Engineer: The target is bacterial 2-dehydropantoate 2-reductase: MINPLTAIWNCPNGELRHHPQEIMQICEEVAAVIEREGHHTSAEDLRDYVMQVIDATAENISSMLQDIRALRHTEIDYINGFLLRRARAHGITVPENTRLFEMVKRKESEYERIGTGLPRPW

The starting minibinder is: GLDERVDRLAARARPAFGDREAIARLLEEFVRENGITPLELAAAANRRRAEFRRRGDADRAYVHRILYYVAVKLSTEINLDPLLVGLPD

Folding the sequences together gives this model.
Amino acid sequence: MINPLTAIWNCPNGELRHHPQEIMQICEEVAAVIEREGHHTSAEDLRDYVMQVIDATAENISSMLQDIRALRHTEIDYINGFLLRRARAHGITVPENTRLFEMVKRKESEYERIGTGLPRPW
Amino acid sequence: GLDERVDRLAARARPAFGDREAIARLLEEFVRENGITPLELAAAANRRRAEFRRRGDADRAYVHRILYYVAVKLSTEINLDPLLVGLPD
């Protein structure tokens, strides 16, 4: 969740510290999905862990933001895409994670539309 | 050894980044042919990512990072750290 937010907002990890409501909403969705898979970690515990990492890595540019800036494919299919597939399997909606997935996918598709002179990822 | 074969897999998989099924097929074939598990492949990919990062080879570190994420998801195990915070720098 740190990675897609920083990629969308084009910011270092530390900036996420100022958006606790967004982080909590995303954590609520993750907790709901993993509970159906037998993991009983609360949304508050997930948020606290994420905030701790944000603080510890505040100056970092995330790998996903680096990929977006380099106009290359990111790991989004294997993070948010994976979560979305698990949510669908359990009949759970995850609207904030879906929004993040779609926004990053749009940024990735800009890489394909830029055209001549850019390396193909495949 | 395994590290060299993982490096060749990463190079072969790079053109397929964007085709989830094609990459999954390559990794499934690799783990079968080498008698390892997807988690063992993930561990090797992450070790190679870290090594190339230390050498300053950003492109190879990137390719192995993607390979790591694909391999983790082949295991079908939920790993909260990649979902929440990604890989350490």

How does it sit?

Analyst: All structures and binding outcomes here are computed, and none has been measured. The binder's fourth helix lies against target Asp67, Glu75, Tyr78 and Phe82. The following loop and fifth helix reach target Ile34, Tyr49 and Val50, with backbone hydrogen bonds to target Met1 and Ile2. Each mutant is compared with the reference, the best binder so far.

Engineer: Binder Lys73 rests against target Tyr78 and Phe82, and binder Leu80 against target Ile34. Would Lys73Ala with Leu80Ile raise or lower predicted binding?

Analyst: Raise it greatly, so this becomes the reference. Both positions keep their partners, and binder Thr76 gains a backbone hydrogen bond to target Arg86. Alanine may fit the aromatic patch better than a long, charged chain, though neither replacement is isolated.

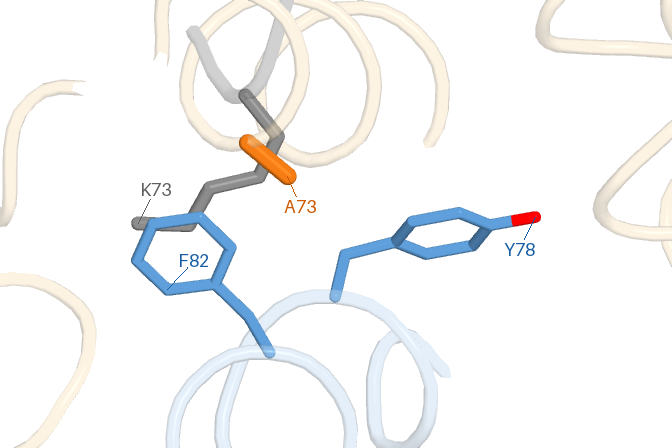
Lys73Ala beside target Tyr78 and Phe82, with the old side chain gray, the new one orange and target residues blue. Dashes in these pictures mark polar contacts in a single prediction; only those that persist from model to model count as bonds in the text.

Engineer: Binder Gly18 grazes target His73, and binder Pro82 grazes target Ile79. How would affinity compare with Gly18Ser and Pro82Tyr?

Analyst: It is predicted to be far lower. No reliable pose emerges, so I can only suggest that tyrosine is too bulky or that the loop needs glycine's flexibility.

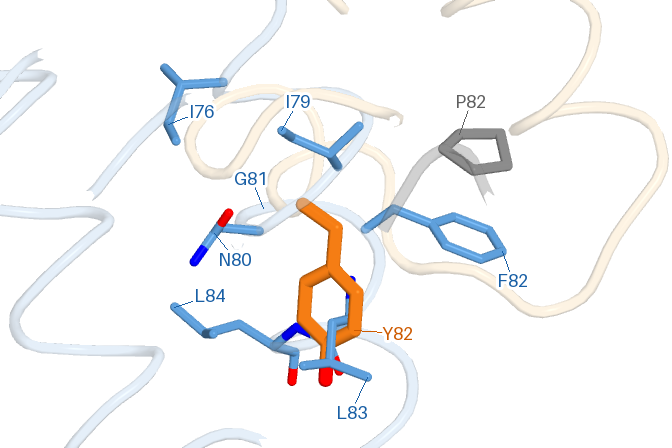
Pro82Tyr, laid onto the reference pose, near target Ile79, Phe82 and Leu83.

Engineer: Binder Tyr62 contacts target Asp67 and Arg72 and hydrogen-bonds to the backbone of target His73. Binder Val70 meets target Tyr78. Do Tyr62Asp and Val70Asp affect binding?

Analyst: Yes, they sharply weaken predicted binding, leaving the pose uncertain. Both probably sacrifice packing while bringing negative charge toward an already acidic stretch.

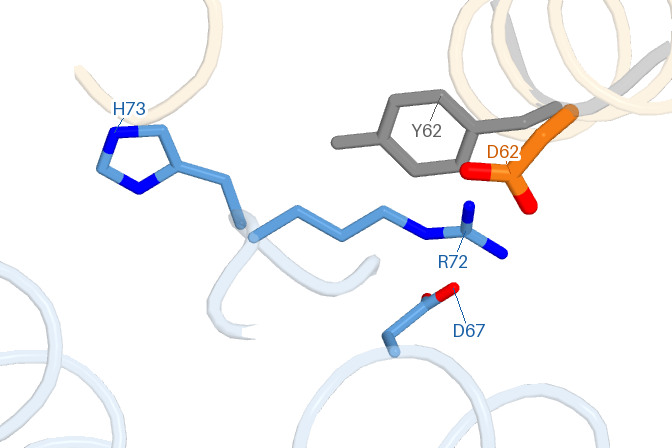
Tyr62Asp, laid onto the reference pose, with target Asp67, Arg72 and His73.

Engineer: Binder Glu77 skims target Phe82 and Arg86, while binder Ile80 contacts target Ile34. True or false: Glu77Asn with Ile80Val would outperform the reference.

Analyst: False, it is expected to underperform. Asn77 has no steady partner, Val80 only brushes target Ile34 and Leu46, and the backbone bond to target Arg86 disappears. Valine may be too short for this hydrophobic patch.

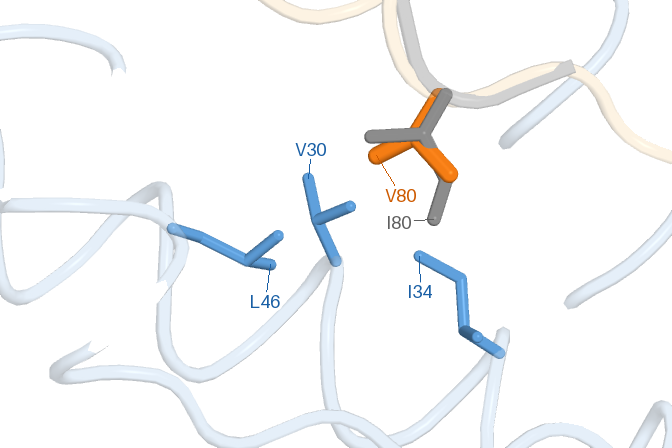
Ile80Val with target Val30, Ile34 and Leu46.

Engineer: Binder Arg65 forms salt bridges with target Asp67 and Glu75. Binder Ile78, in the loop, lies against target Ile34, Glu37 and Phe82. Is Arg65Glu with Ile78Val worth it?

Analyst: Probably not; binding is predicted to fall steeply, with no dependable pose. Repulsion between Glu65 and the two target acids is plausible, and shortening Ile78 may add to the cost.

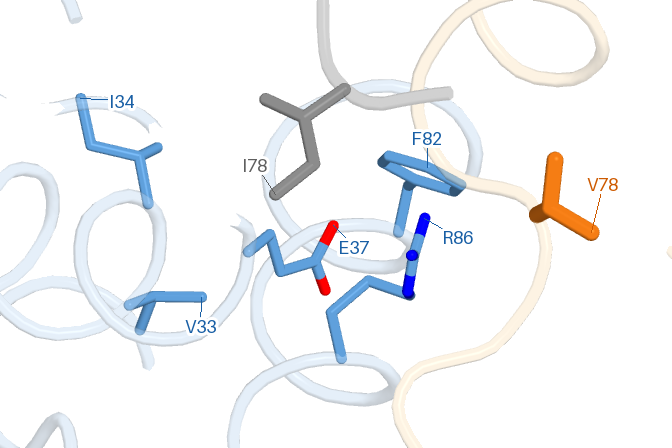
Ile78Val, laid onto the reference pose, near target Ile34, Glu37 and Phe82.

Engineer: Binder Ala24, in the second helix, has no steady contact, and binder Val70 meets target Tyr78. Would Ala24Asp with Val70Ala raise or lower binding?

Analyst: Raise it, by prediction, and both enter the reference. Ala70 still meets target Tyr78, which Asp24 now grazes, and binder Arg20 gains contact with target Asp77. A smaller nonpolar residue may let the helix settle better, though Asp24 could contribute.

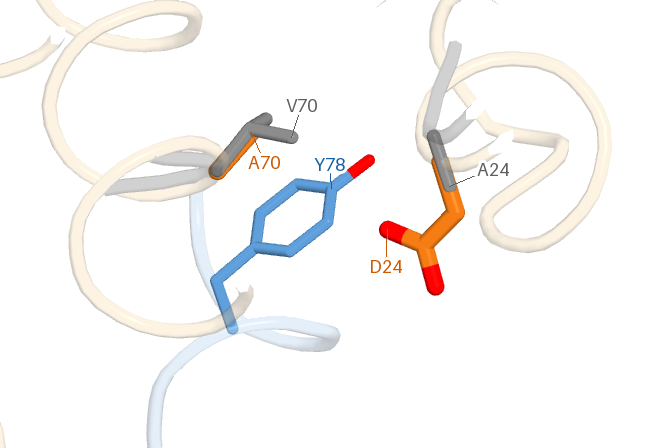
Val70Ala and Ala24Asp around target Tyr78.

Engineer: Binder Ile78 still contacts target Ile34, Glu37 and Phe82, while binder Asn79 has no steady partner. How would affinity compare with Ile78Pro and Asn79Leu?

Analyst: Modelled affinity is lower. Pro78 only skims target Glu37 and His39, and Leu79 finds no partner. The loop probably misses isoleucine's hydrophobic packing.

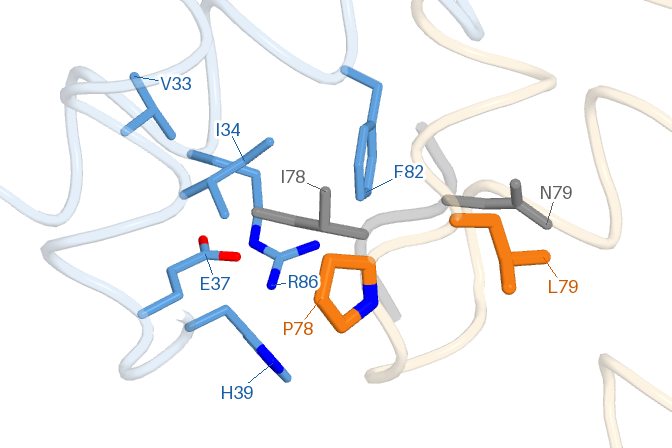
Ile78Pro and Asn79Leu near target Ile34, Glu37, His39 and Phe82.

Engineer: Take that same Ile78 and its neighbor Glu77, which skims target Phe82 and Arg86. Do Glu77Lys and Ile78Asp change anything?

Analyst: Yes, predicted binding weakens and the pose shifts. Lys77 keeps those light contacts, but Asp78 merely brushes target Glu37 and Arg86. A short acid likely suits neither the hydrophobic patch nor the nearby glutamate.

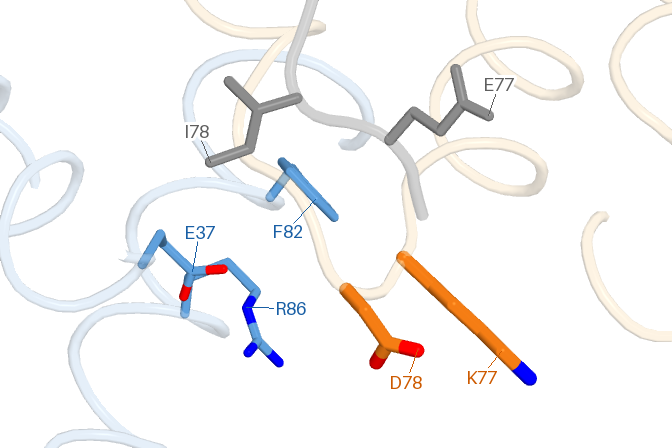
Ile78Asp and Glu77Lys with target Glu37, Phe82 and Arg86, the old binder laid onto the new pose.

Engineer: Binder Thr76 makes a backbone hydrogen bond to target Arg86, and binder Pro82 grazes target Ile79. True or false: Thr76Gly with Pro82Val would outperform the reference.

Analyst: True, as computed, making it the new reference. Gly76 keeps the bond, Val82 lightly touches target Tyr78 and Ile79, and binder Ile78 adds target His39, though some packing elsewhere is lost. Either replacement might give the backbone useful freedom.

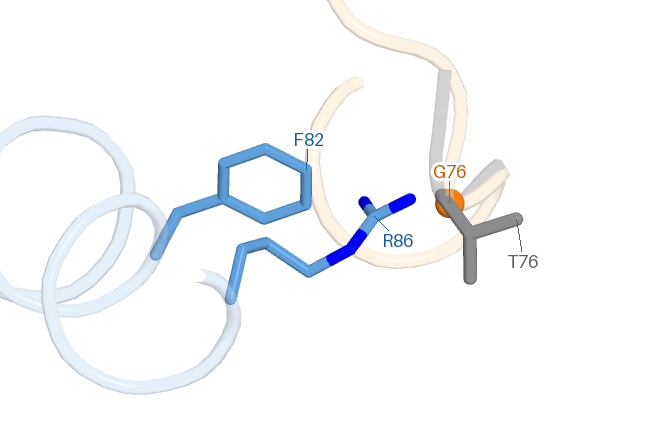
Thr76Gly beside target Phe82 and Arg86.

Engineer: Binder Ile23 brushes target Tyr78, and binder Arg65 touches target Ser63 besides making its salt bridges. Is Ile23Val with Arg65Asn worth it?

Analyst: Not for binding; little change is expected, so the reference stays. Val23 still brushes target Tyr78, while Asn65 only grazes target Ser63 and Glu75. The salt bridges therefore seem dispensable.

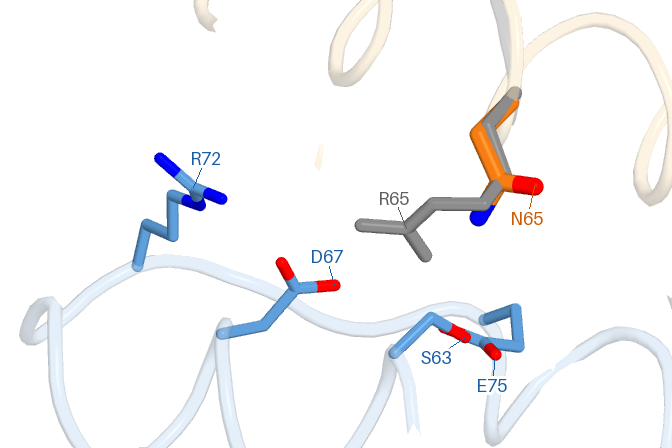
Arg65Asn with target Ser63, Asp67, Arg72 and Glu75.

Engineer: Binder Arg20 lies against target Asp77, Tyr78 and the like-charged Arg85. Binder Ala73 meets target Tyr78. Would Arg20Tyr with Ala73Pro raise or lower binding?

Analyst: Lower it, the prediction says. Tyr20 keeps the same partners and Pro73 adds target Phe82, so the contacts don't explain the drop. Proline may distort the fourth helix.

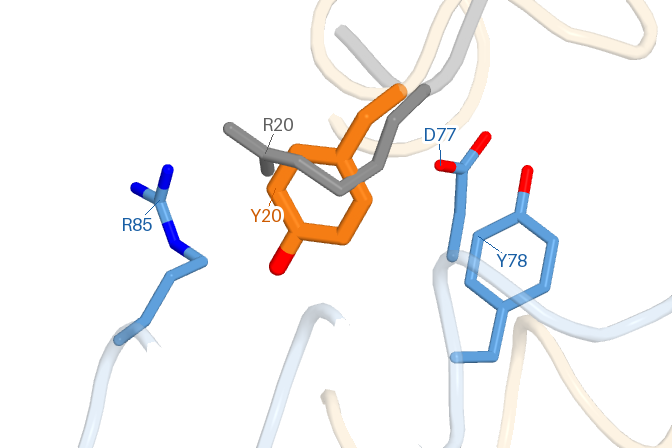
Arg20Tyr with target Asp77, Tyr78 and Arg85.

Engineer: Binder Arg65 bridges target Asp67 and Glu75, and binder Ile78 contacts target Ile34, Glu37, His39 and Phe82. How would Arg65Lys with Ile78Lys compare?

Analyst: Expect lower affinity. Lys65 keeps both bridges. Lys78 forms one with target Glu37 but loses target Ile34 and His39, and the backbone bond to target Arg86 goes. The new charge pair apparently cannot repay those losses.

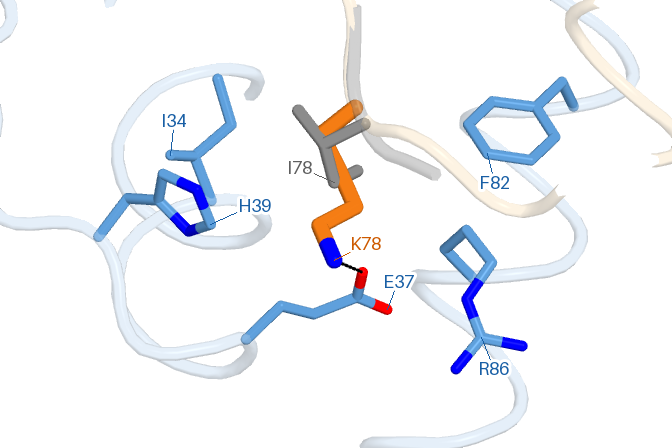
Ile78Lys among target Ile34, Glu37, His39, Phe82 and Arg86.

Engineer: Starting from those same reference contacts, does Arg65Lys with Ile78Leu do anything?

Analyst: Not really; it is predicted to be neutral and isn't kept. Lys65 again holds both bridges, and Leu78 nestles against target Val33, Ile34 and Glu37. Only position 78 differs from the previous mutant, which points to a hydrophobic preference there.

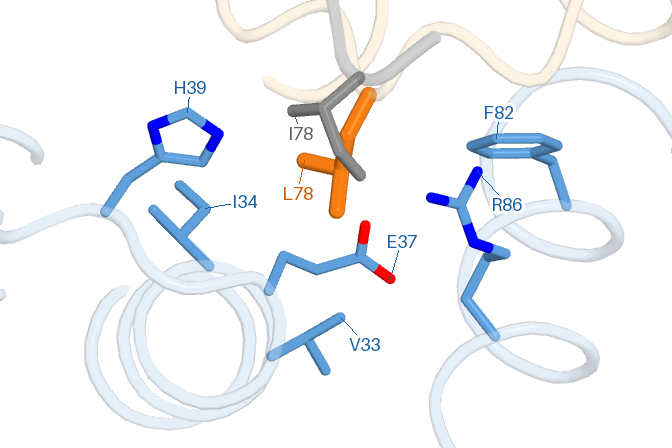
Ile78Leu near target Val33, Ile34, Glu37 and Phe82.

Engineer: Binder Gly76 bonds to target Arg86. Binder Leu84 contacts target Val30, Leu46 and Val50, with backbone bonds to target Met1 and Ile2. Is Gly76Phe with Leu84Val worth it?

Analyst: Probably not; binding is predicted to fall. Phe76 loses its hydrogen bond. Val84 keeps its backbone bonds but trades target Val30 and Leu46 for Met1 and Tyr49. Shorter reach or a disturbed loop could be responsible.

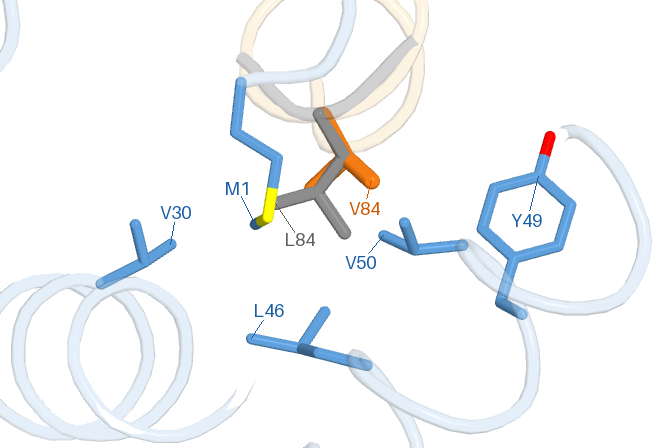
Leu84Val with target Met1, Val30, Leu46, Tyr49 and Val50.

Engineer: Binder Arg20 sits by target Asp77, Tyr78 and Arg85, and binder Ala73 by target Tyr78. True or false: Arg20Glu with Ala73Leu would outperform the reference.

Analyst: False, predicted binding is far weaker. Glu20 gains a salt bridge to target Arg85 but lies close to target Asp77, while Leu73 contacts target Tyr78 and Phe82. Acid repulsion, bulk at 73 or both may outweigh the bridge.

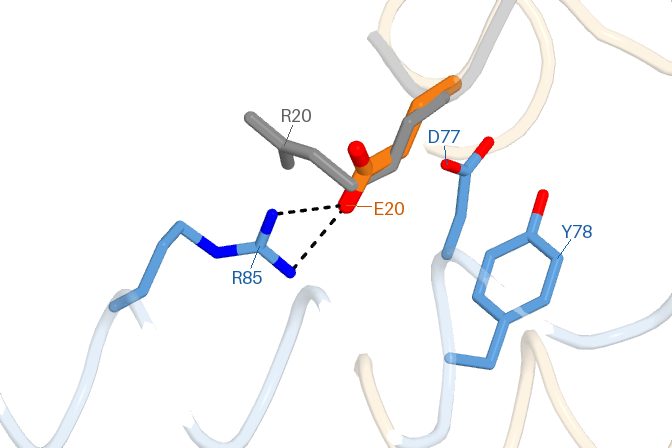
Arg20Glu with target Asp77, Tyr78 and Arg85.

Engineer: In the binder's loops, Phe17 leans on target His73 and makes a backbone hydrogen bond to it, while binder Thr37 has no steady contact. Is Phe17Leu with Thr37Ser worth it?

Analyst: No real change in binding is expected, so the reference stands. Leu17 keeps the bond without the packing, and Ser37 stays unengaged. The ring may matter little, or new contacts with target Pro119 and Trp122 may compensate.

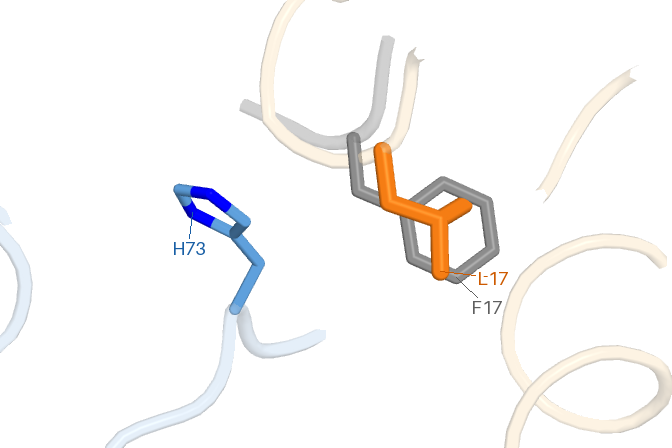
Phe17Leu beside target His73.

Engineer: Which design comes out best overall?

Analyst: The one carrying Ala24Asp, Val70Ala, Lys73Ala, Thr76Gly, Leu80Ile and Pro82Val. It is predicted to bind far better than the start, with a confidently modelled interface: GLDERVDRLAARARPAFGDREAIDRLLEEFVRENGITPLELAAAANRRRAEFRRRGDADRAYVHRILYYAAVALSGEINIDVLLVGLPD

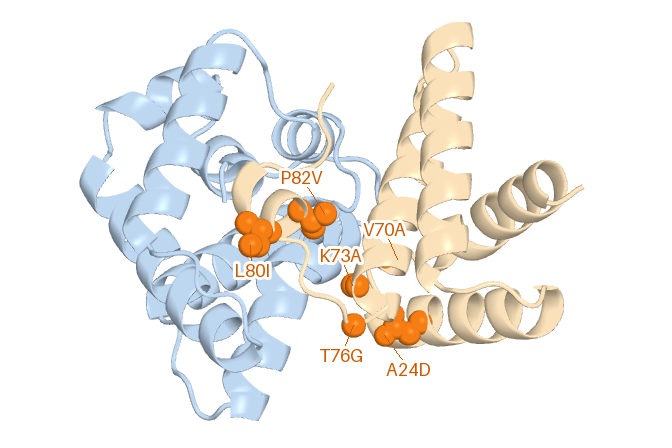
The final complex, with the target pale blue, the binder pale orange and side chains that differ from the start as orange spheres.

Engineer: So what does this target want from a binder?

Analyst: The replacements come in pairs, so most preferences are inferred. The predictions favor sizeable aliphatic side chains facing the hydrophobic surface around target Ile34: isoleucine or leucine at binder position 78, isoleucine at 80 and leucine at 84. Against target Tyr78, they favor small alanines at binder positions 70 and 73. Binder Gly76 with Val82 also does well, alongside retained Tyr62 and Arg20 and the backbone bonds to target Met1, Ile2 and Arg86.

Binder position 65 tolerates arginine, lysine or asparagine. The predictions argue against charge or proline at 78 and, less directly, against acids at 20, 62, 65 and 70, bulk or proline at 73, and aromatic rings at 76 and 82.